Mutations in a minibinder against the putative acetyltransferase SH0499

The binder covers a surface of strands and loops on SH0499, a putative acetyltransferase from Staphylococcus haemolyticus. Aromatic and aliphatic side chains lie there among polar and charged ones. Binder helices 2 and 3 supply most of the contacts, while helix 1 meets the target's C-terminal tail. All structures and binding outcomes here are predictions, unsupported by experimental measurement.

Target sequence: MTEKEKMLAHQWYDANFDKDLETERVRAKDLCFDFNQTRPSDDSRRQAILTELFGYTLENVAINSPFDTDYGWNVKLGKNVFVNSNCYFMDGGGITIGNDVFIGPSCGFYTAHHPLTPKERNAGLELAQPITIGNNIWFGGNVVVTPGVTIGDGSVIAAGSVVTKDVPPNSLVAGVPAKVIREINENDAPKN

Starting binder sequence: SKAEEVYEYLVDYVEENGIKDVDDMVVAFMAVYNQFKDEMSEEERLEFFYLGNELEQYYMFNS

Here is the predicted structure of the unmutated complex.
Amino acid sequence: MTEKEKMLAHQWYDANFDKDLETERVRAKDLCFDFNQTRPSDDSRRQAILTELFGYTLENVAINSPFDTDYGWNVKLGKNVFVNSNCYFMDGGGITIGNDVFIGPSCGFYTAHHPLTPKERNAGLELAQPITIGNNIWFGGNVVVTPGVTIGDGSVIAAGSVVTKDVPPNSLVAGVPAKVIREINENDAPKN
Amino acid sequence: SKAEEVYEYLVDYVEENGIKDVDDMVVAFMAVYNQFKDEMSEEERLEFFYLGNELEQYYMFNS
Repeated sequence: MTEKEKMLAHQWYDANFDKDLETERVRAKDLCFDFNQTRPSDDSRRQAILTELFGYTLENVAINSPFDTDYGWNVKLGKNVFVNSNCYFMDGGGITIGNDVFIGPSCGFYTAHHPLTPKERNAGLELAQPITIGNNIWFGGNVVVTPGVTIGDGSVIAAGSVVTKDVPPNSLVAGVPAKVIREINENDAPKN
Repeated sequence: SKAEEVYEYLVDYVEENGIKDVDDMVVAFMAVYNQFKDEMSEEERLEFFYLGNELEQYYMFNS
């Protein structure tokens, strides 16, 4: 298996010294550089760069600069998504985001981690696990999501949280590590 | 715009119900968004999120 095939199969892979993966990261970083140097008023240029970066046409997605990602092609975005400034998508393990999602500034989605043992870590090994974000979700600023986490529909992730475990649907979570504070239900909406 | 109308509805609701905590306000924001998103154009949905960002900042720093 190639190192890219290992990464996509969620096996230990050489992220740091494999030339093919390095070339793909350089491609993504160059596109991010171009995006981040393009004026916000030049929407057509910004959208064209994002289309090339992600490999598909975005459906009502706004991304504020600066934005950073490792590959771009392993990010799937739904419809009506807002990504505020200074967000990082470490997408080696795959990042999927549904519809109607707001992401506050300075959020990081980290799909990969290194071995705990120094010898294996110095060899450049990584393990990547997917992050799956549902629909109708709000992330406050400065949120960290760690490898392999699934966040259920309708949840709110309070600013400053470090999400290390799956978040159930319709949950307000907060803290380091993030914990469920309460359920979100019909009593949280205006009553007609 | 429709986004501004929906936003005013949310602000009135939050004030009338004495919601002071930023996290509870954001929960209410998303509930209102989900209630009215199909009545907003695509551009208005993103405008509504921008207004939500401004409201969240207000609640975080208004002590």

Each trial mutates the parent sequence, meaning the best binder so far, and is compared with it.

Trial 1 makes M30V in helix 2, where the methionine rests against target Asn136 and Trp138. Should M30V be adopted, the target is predicted to be held far more weakly. The variant has no reliable bound position, which suggests that short, branched valine cannot fill the space that methionine reaches.

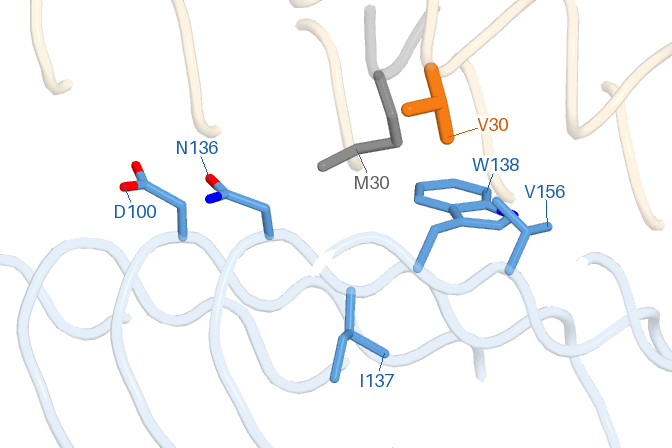
M30V with target Asn136, Trp138 and nearby residues, showing the old side chain in gray, the new in orange and the target in blue. Dashes in these pictures mark polar contacts in a single prediction; a bond that most other predictions lack is treated as absent in the text.

Trial 2 combines Y9F, V27H and Q35S. Binder Tyr9 touches target Pro190, Val27 sits against target Val156, Ile184 and Asp188, and Gln35 grazes the tail. Given these mutations, binding is expected to be greatly diminished. No dependable complex emerges. Polar histidine may suit the largely aliphatic site poorly, although its effect is not isolated.

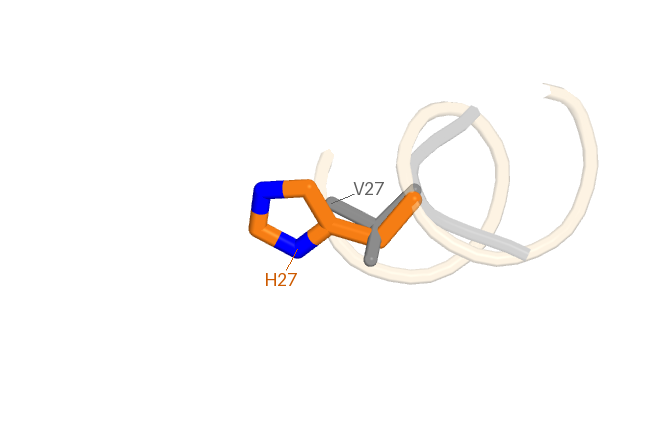
V27H, with the parent binder superimposed on the variant's pose.

Trial 3 pairs F29M with N34Y in helix 2, where Phe29 contacts target Trp138 and Asn34 contacts target Asn136. Adding the pair should make predicted binding far weaker. The binder cannot be placed with confidence, so contacts do not show which mutation is responsible.

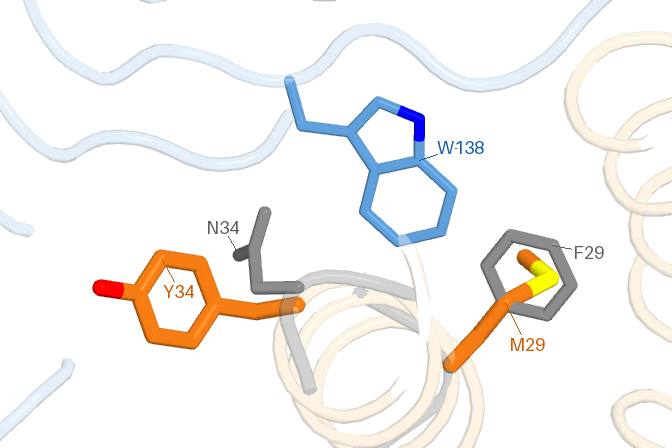
F29M and N34Y with target Trp138, the parent binder superimposed on the variant's pose.

Trial 4 introduces L46Y and G52F in helix 3. Binder Leu46 lies against target Asn60 and Ala62, and Gly52 only brushes target Trp138. In the model, the variant looks like a far worse binder than the parent sequence. Its placement is uncertain, perhaps because the added rings keep the helix from seating. The starting design remains the parent sequence.

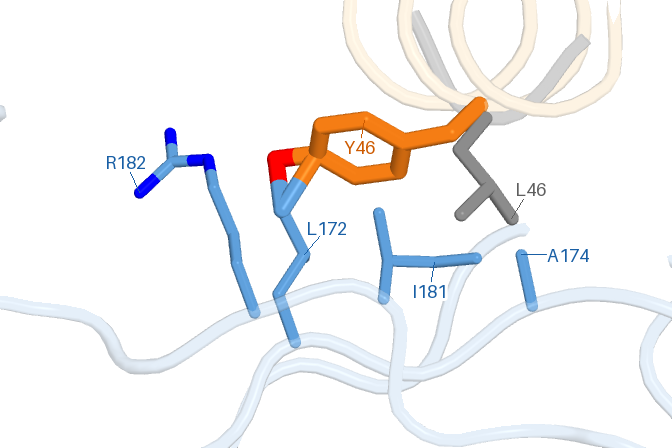
L46Y with target Leu172, Ala174, Ile181 and Arg182, the parent binder superimposed on the variant's pose.

Trial 5 makes E42D and N53H in helix 3. Binder Glu42 forms a salt bridge with target Lys79 and a backbone hydrogen bond with target Asn60, while Asn53 hydrogen-bonds to target Asn84 and touches target Phe102. Judged against the parent sequence, the pair confers greatly improved predicted binding, and both are carried forward. Asp42 keeps the bridge and backbone bond with a shorter side chain. His53 gives up its hydrogen bond but lies against target Phe102 and Pro105. Elsewhere, binder Gln35 gains a hydrogen bond to the backbone of target Pro190, and binder Arg45 loses one to target Asn80. The histidine ring plausibly covers its nonpolar patch better, but either mutation could account for the gain.

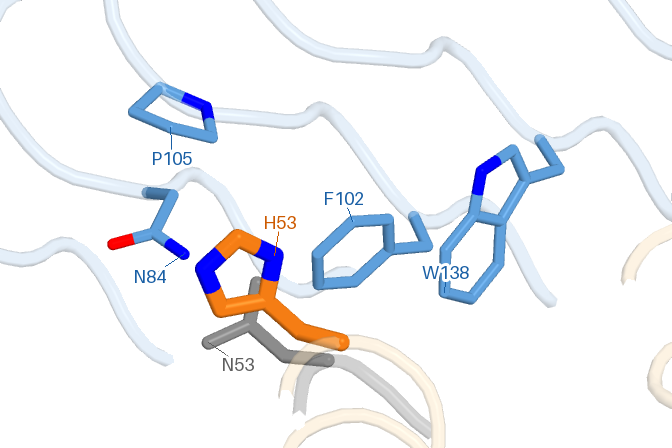
N53H with target Asn84, Phe102, Pro105 and Trp138.

Trial 6 combines Y13V, Q35S and F36T. Binder Tyr13 touches target Ala189 and Pro190, Gln35 bonds to that proline's backbone, and Phe36 skims target Asn192. The predicted verdict on binding with these mutations is that it worsens. Val13 retains only the proline contact, Ser35 and Thr36 make no lasting contact, and binder Tyr9 leaves the proline as binder Ala28 meets it. The smaller side chains probably cradle the tail less well.

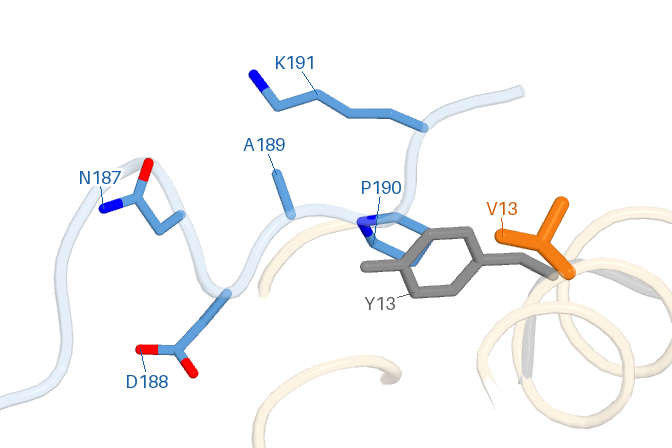
Y13V with the target tail from Asn187 to Lys191.

Trial 7 pairs F36A with L46W. Binder Phe36 scarcely reaches the target, whereas Leu46 now contacts target Asn60, Ala62 and Phe82. Should the pair be adopted, the target is expected to be held far more weakly. Ala36 has no stable contact. Trp46 hydrogen-bonds to target Asn60 but loses target Phe82, and binder Asp42 loses its salt bridge and backbone bond. The bulky indole may displace this end of helix 3.

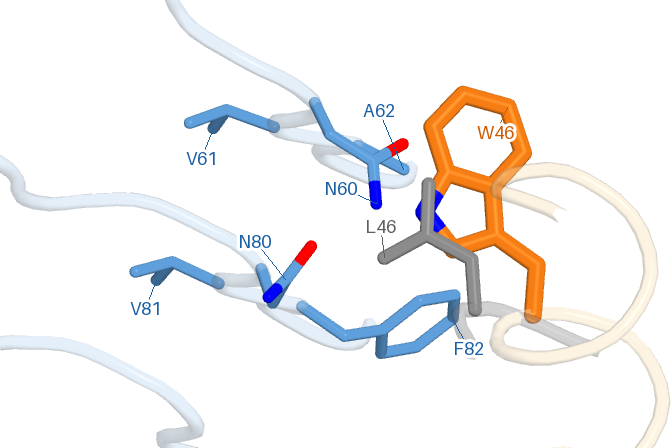
L46W with target Asn60, Ala62, Phe82 and their neighbours.

Trial 8 makes Y9F, Y13L and H53V. Both binder tyrosines touch target Pro190, and His53 spans target Phe102 and Pro105. Given these mutations, the model would expect greatly diminished binding. Phe9 and Leu13 still reach target Pro190, but Leu13 loses target Ala189 and Val53 loses target Pro105. Reduced packing at either site may outweigh the new polar contacts that form with the tail.

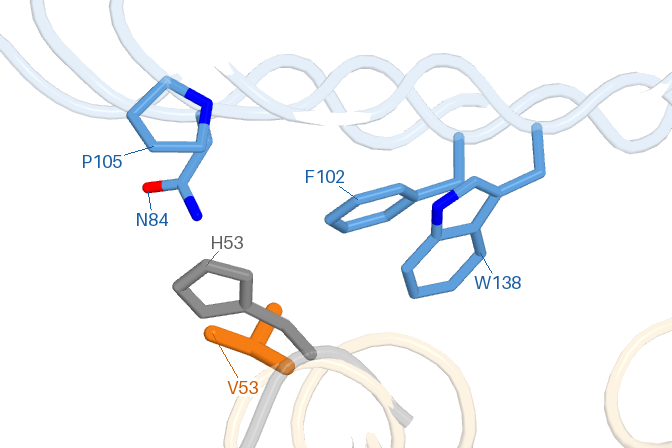
H53V with target Asn84, Phe102, Pro105 and Trp138.

Trial 9 makes Y50K in helix 3, where the tyrosine leans on target Phe82. Adding Y50K should make predicted binding slightly tighter, and it joins the parent sequence. Lys50 keeps that contact, presumably through its aliphatic stem, while binder Gln35 loses its hydrogen bond. The contacts do not explain the small gain.

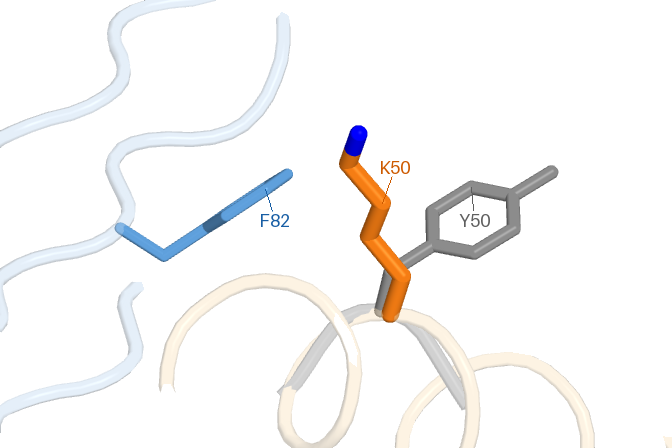
Y50K with target Phe82.

Trial 10 combines D42I and L46H, replacing the binder aspartate that pairs with target Lys79 and the leucine that covers target Asn60, Ala62 and Phe82. The modelled variant looks like a far worse binder than the parent sequence. Ile42 touches target Asn60 without the salt bridge or backbone bond, and His46 keeps only target Phe82. Both the lost charge and the poorer packing are likely costs.

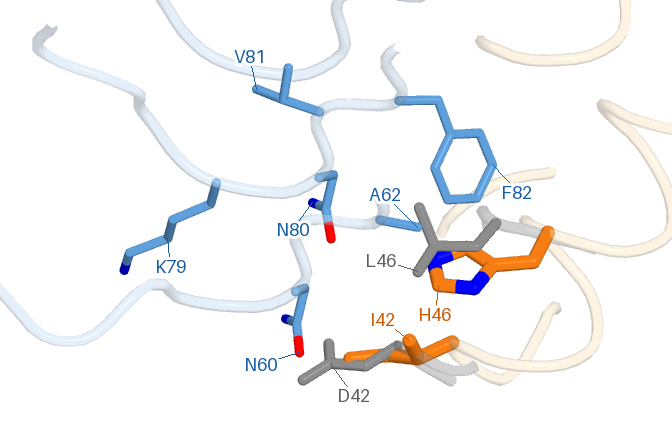
D42I and L46H with target Asn60, Ala62, Lys79, Phe82 and their neighbours.

Trial 11 pairs L46F with E56T. Binder Leu46 occupies the same site, and Glu56 lies against target Trp138 and hydrogen-bonds to it. Judged against the parent sequence, the pair confers greatly diminished computed binding. No trustworthy bound arrangement is found. A poorly fitting ring, removal of the glutamate's hydrogen bond, or both could be responsible.

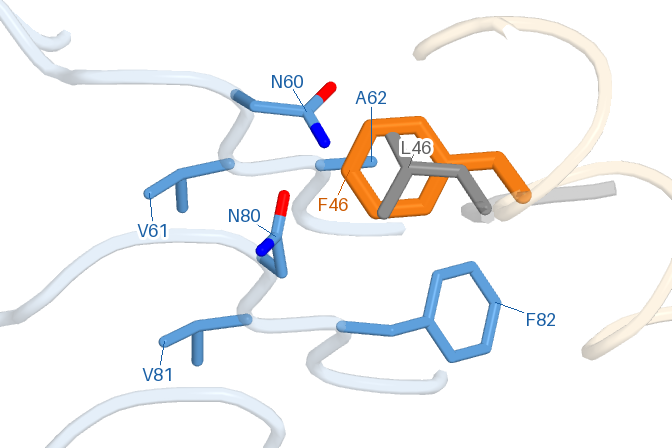
L46F with target Asn60, Ala62, Phe82 and their neighbours.

Trial 12 introduces Y7M, D24E and F29L. Binder Tyr7, in helix 1, has no persistent target contact, Asp24 pairs with target Arg182, and Phe29 touches target Trp138. The predicted verdict is slightly improved binding, and all three are kept. Met7 stays out of the interface, Leu29 maintains the tryptophan contact, and Glu24 preserves the salt bridge, although it nears the like charge of target Asp188. Binder Val27 also reaches target Leu172. Helix 2 may settle a little better, but no single mutation can be credited.

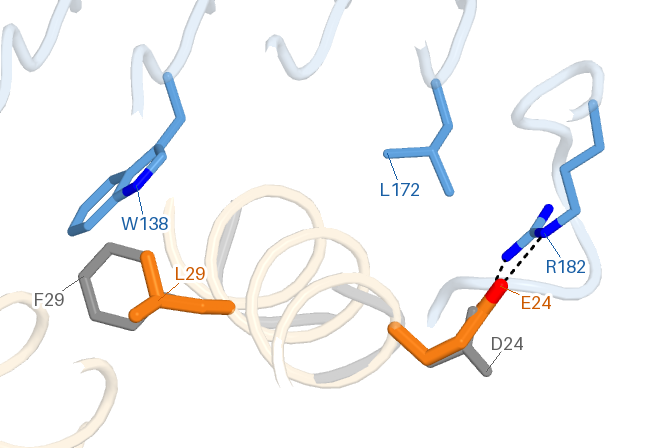
D24E and F29L with target Trp138, Leu172 and Arg182.

Trial 13 makes L46G, at a leucine now touching target Asn60, Ala62, Asn80 and Phe82. Should L46G be adopted, the target is predicted to be held far more weakly. Gly46 merely grazes target Asn60. Glycine probably leaves a gap and may loosen the helix. Together with the earlier ring substitutions, each accompanied by another mutation, this suggests a site suited to leucine's size and shape.

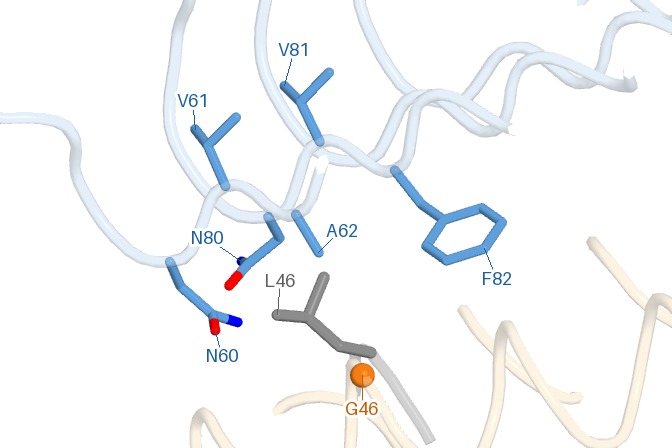
L46G with target Asn60, Ala62, Asn80, Phe82 and their neighbours.

Trial 14 combines E24Q, V26I and H53M. Binder Glu24 pairs with target Arg182, Val26 contacts target Trp138 and Val156, and His53 covers target Phe102 and Pro105. Given these mutations, binding is expected to be diminished. Gln24 forms a hydrogen bond in place of the salt bridge, Ile26 keeps the same partners, and Met53 misses target Pro105. Binder Glu56 also loses its hydrogen bond. Removing the charge or the histidine ring could explain the decline.

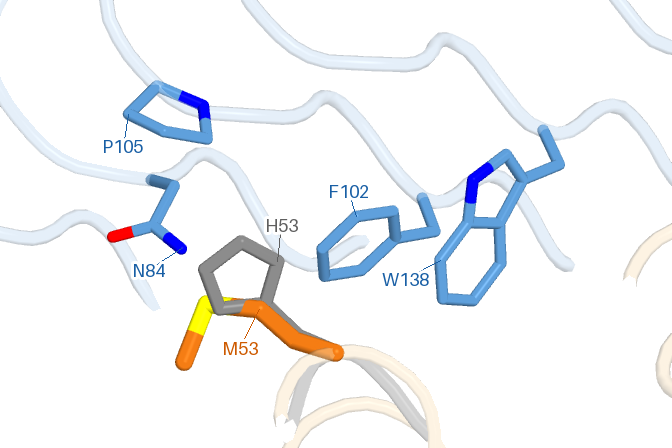
H53M with target Asn84, Phe102, Pro105 and Trp138.

Trial 15 makes E24D, D42E and R45Q. Binder Glu24 and Asp42 pair with target Arg182 and Lys79 respectively, and Arg45 touches target Asn80 near that lysine's like charge. Adding these mutations should make predicted binding weaker. Asp24 keeps its salt bridge and Gln45 hydrogen-bonds to target Asn80, but Glu42 forms no bridge. Binder Val27 and Leu46 lose target Leu172 and Ala62 respectively. Because Glu42 does form the bridge in the starting design, the decline may reflect a shift in overall fit.

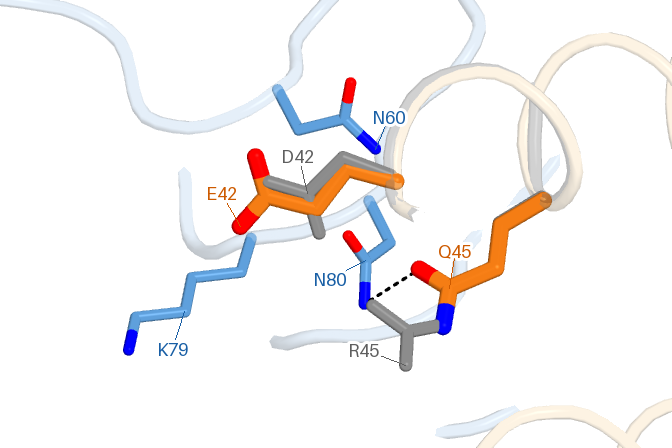
D42E and R45Q with target Asn60, Lys79 and Asn80.

The best design overall comes from trial 12 and carries Y7M, D24E, F29L, E42D, Y50K and N53H. Its interface is modelled with confidence, and it is predicted to bind far better than the starting design.

Final binder sequence: SKAEEVMEYLVDYVEENGIKDVDEMVVALMAVYNQFKDEMSDEERLEFFKLGHELEQYYMFNS

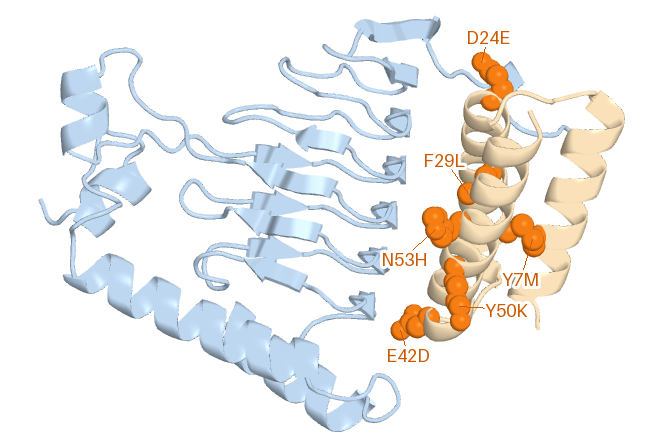
The whole final complex, with the target in pale blue, the binder in pale orange and side chains that differ from the start as orange spheres.

The predictions favor a nonpolar core on helices 2 and 3. Single mutations support Met30 against target Trp138 and Leu46 against target Ala62 and Phe82. Combined mutations point less directly to a small aliphatic residue at binder position 27, histidine at 53 spanning target Phe102 and Pro105, and acids at 24 and 42 facing target Arg182 and Lys79. Leucine at 29 and lysine at 50 are accommodated. Binder Phe49, Tyr33 and Lys37 gather around target Asp100 but remain untested. The predictions argue against valine at 30 and glycine at 46 and, with less certainty, against rings at 46, neutral replacements for the two acids, and smaller side chains along the target's tail.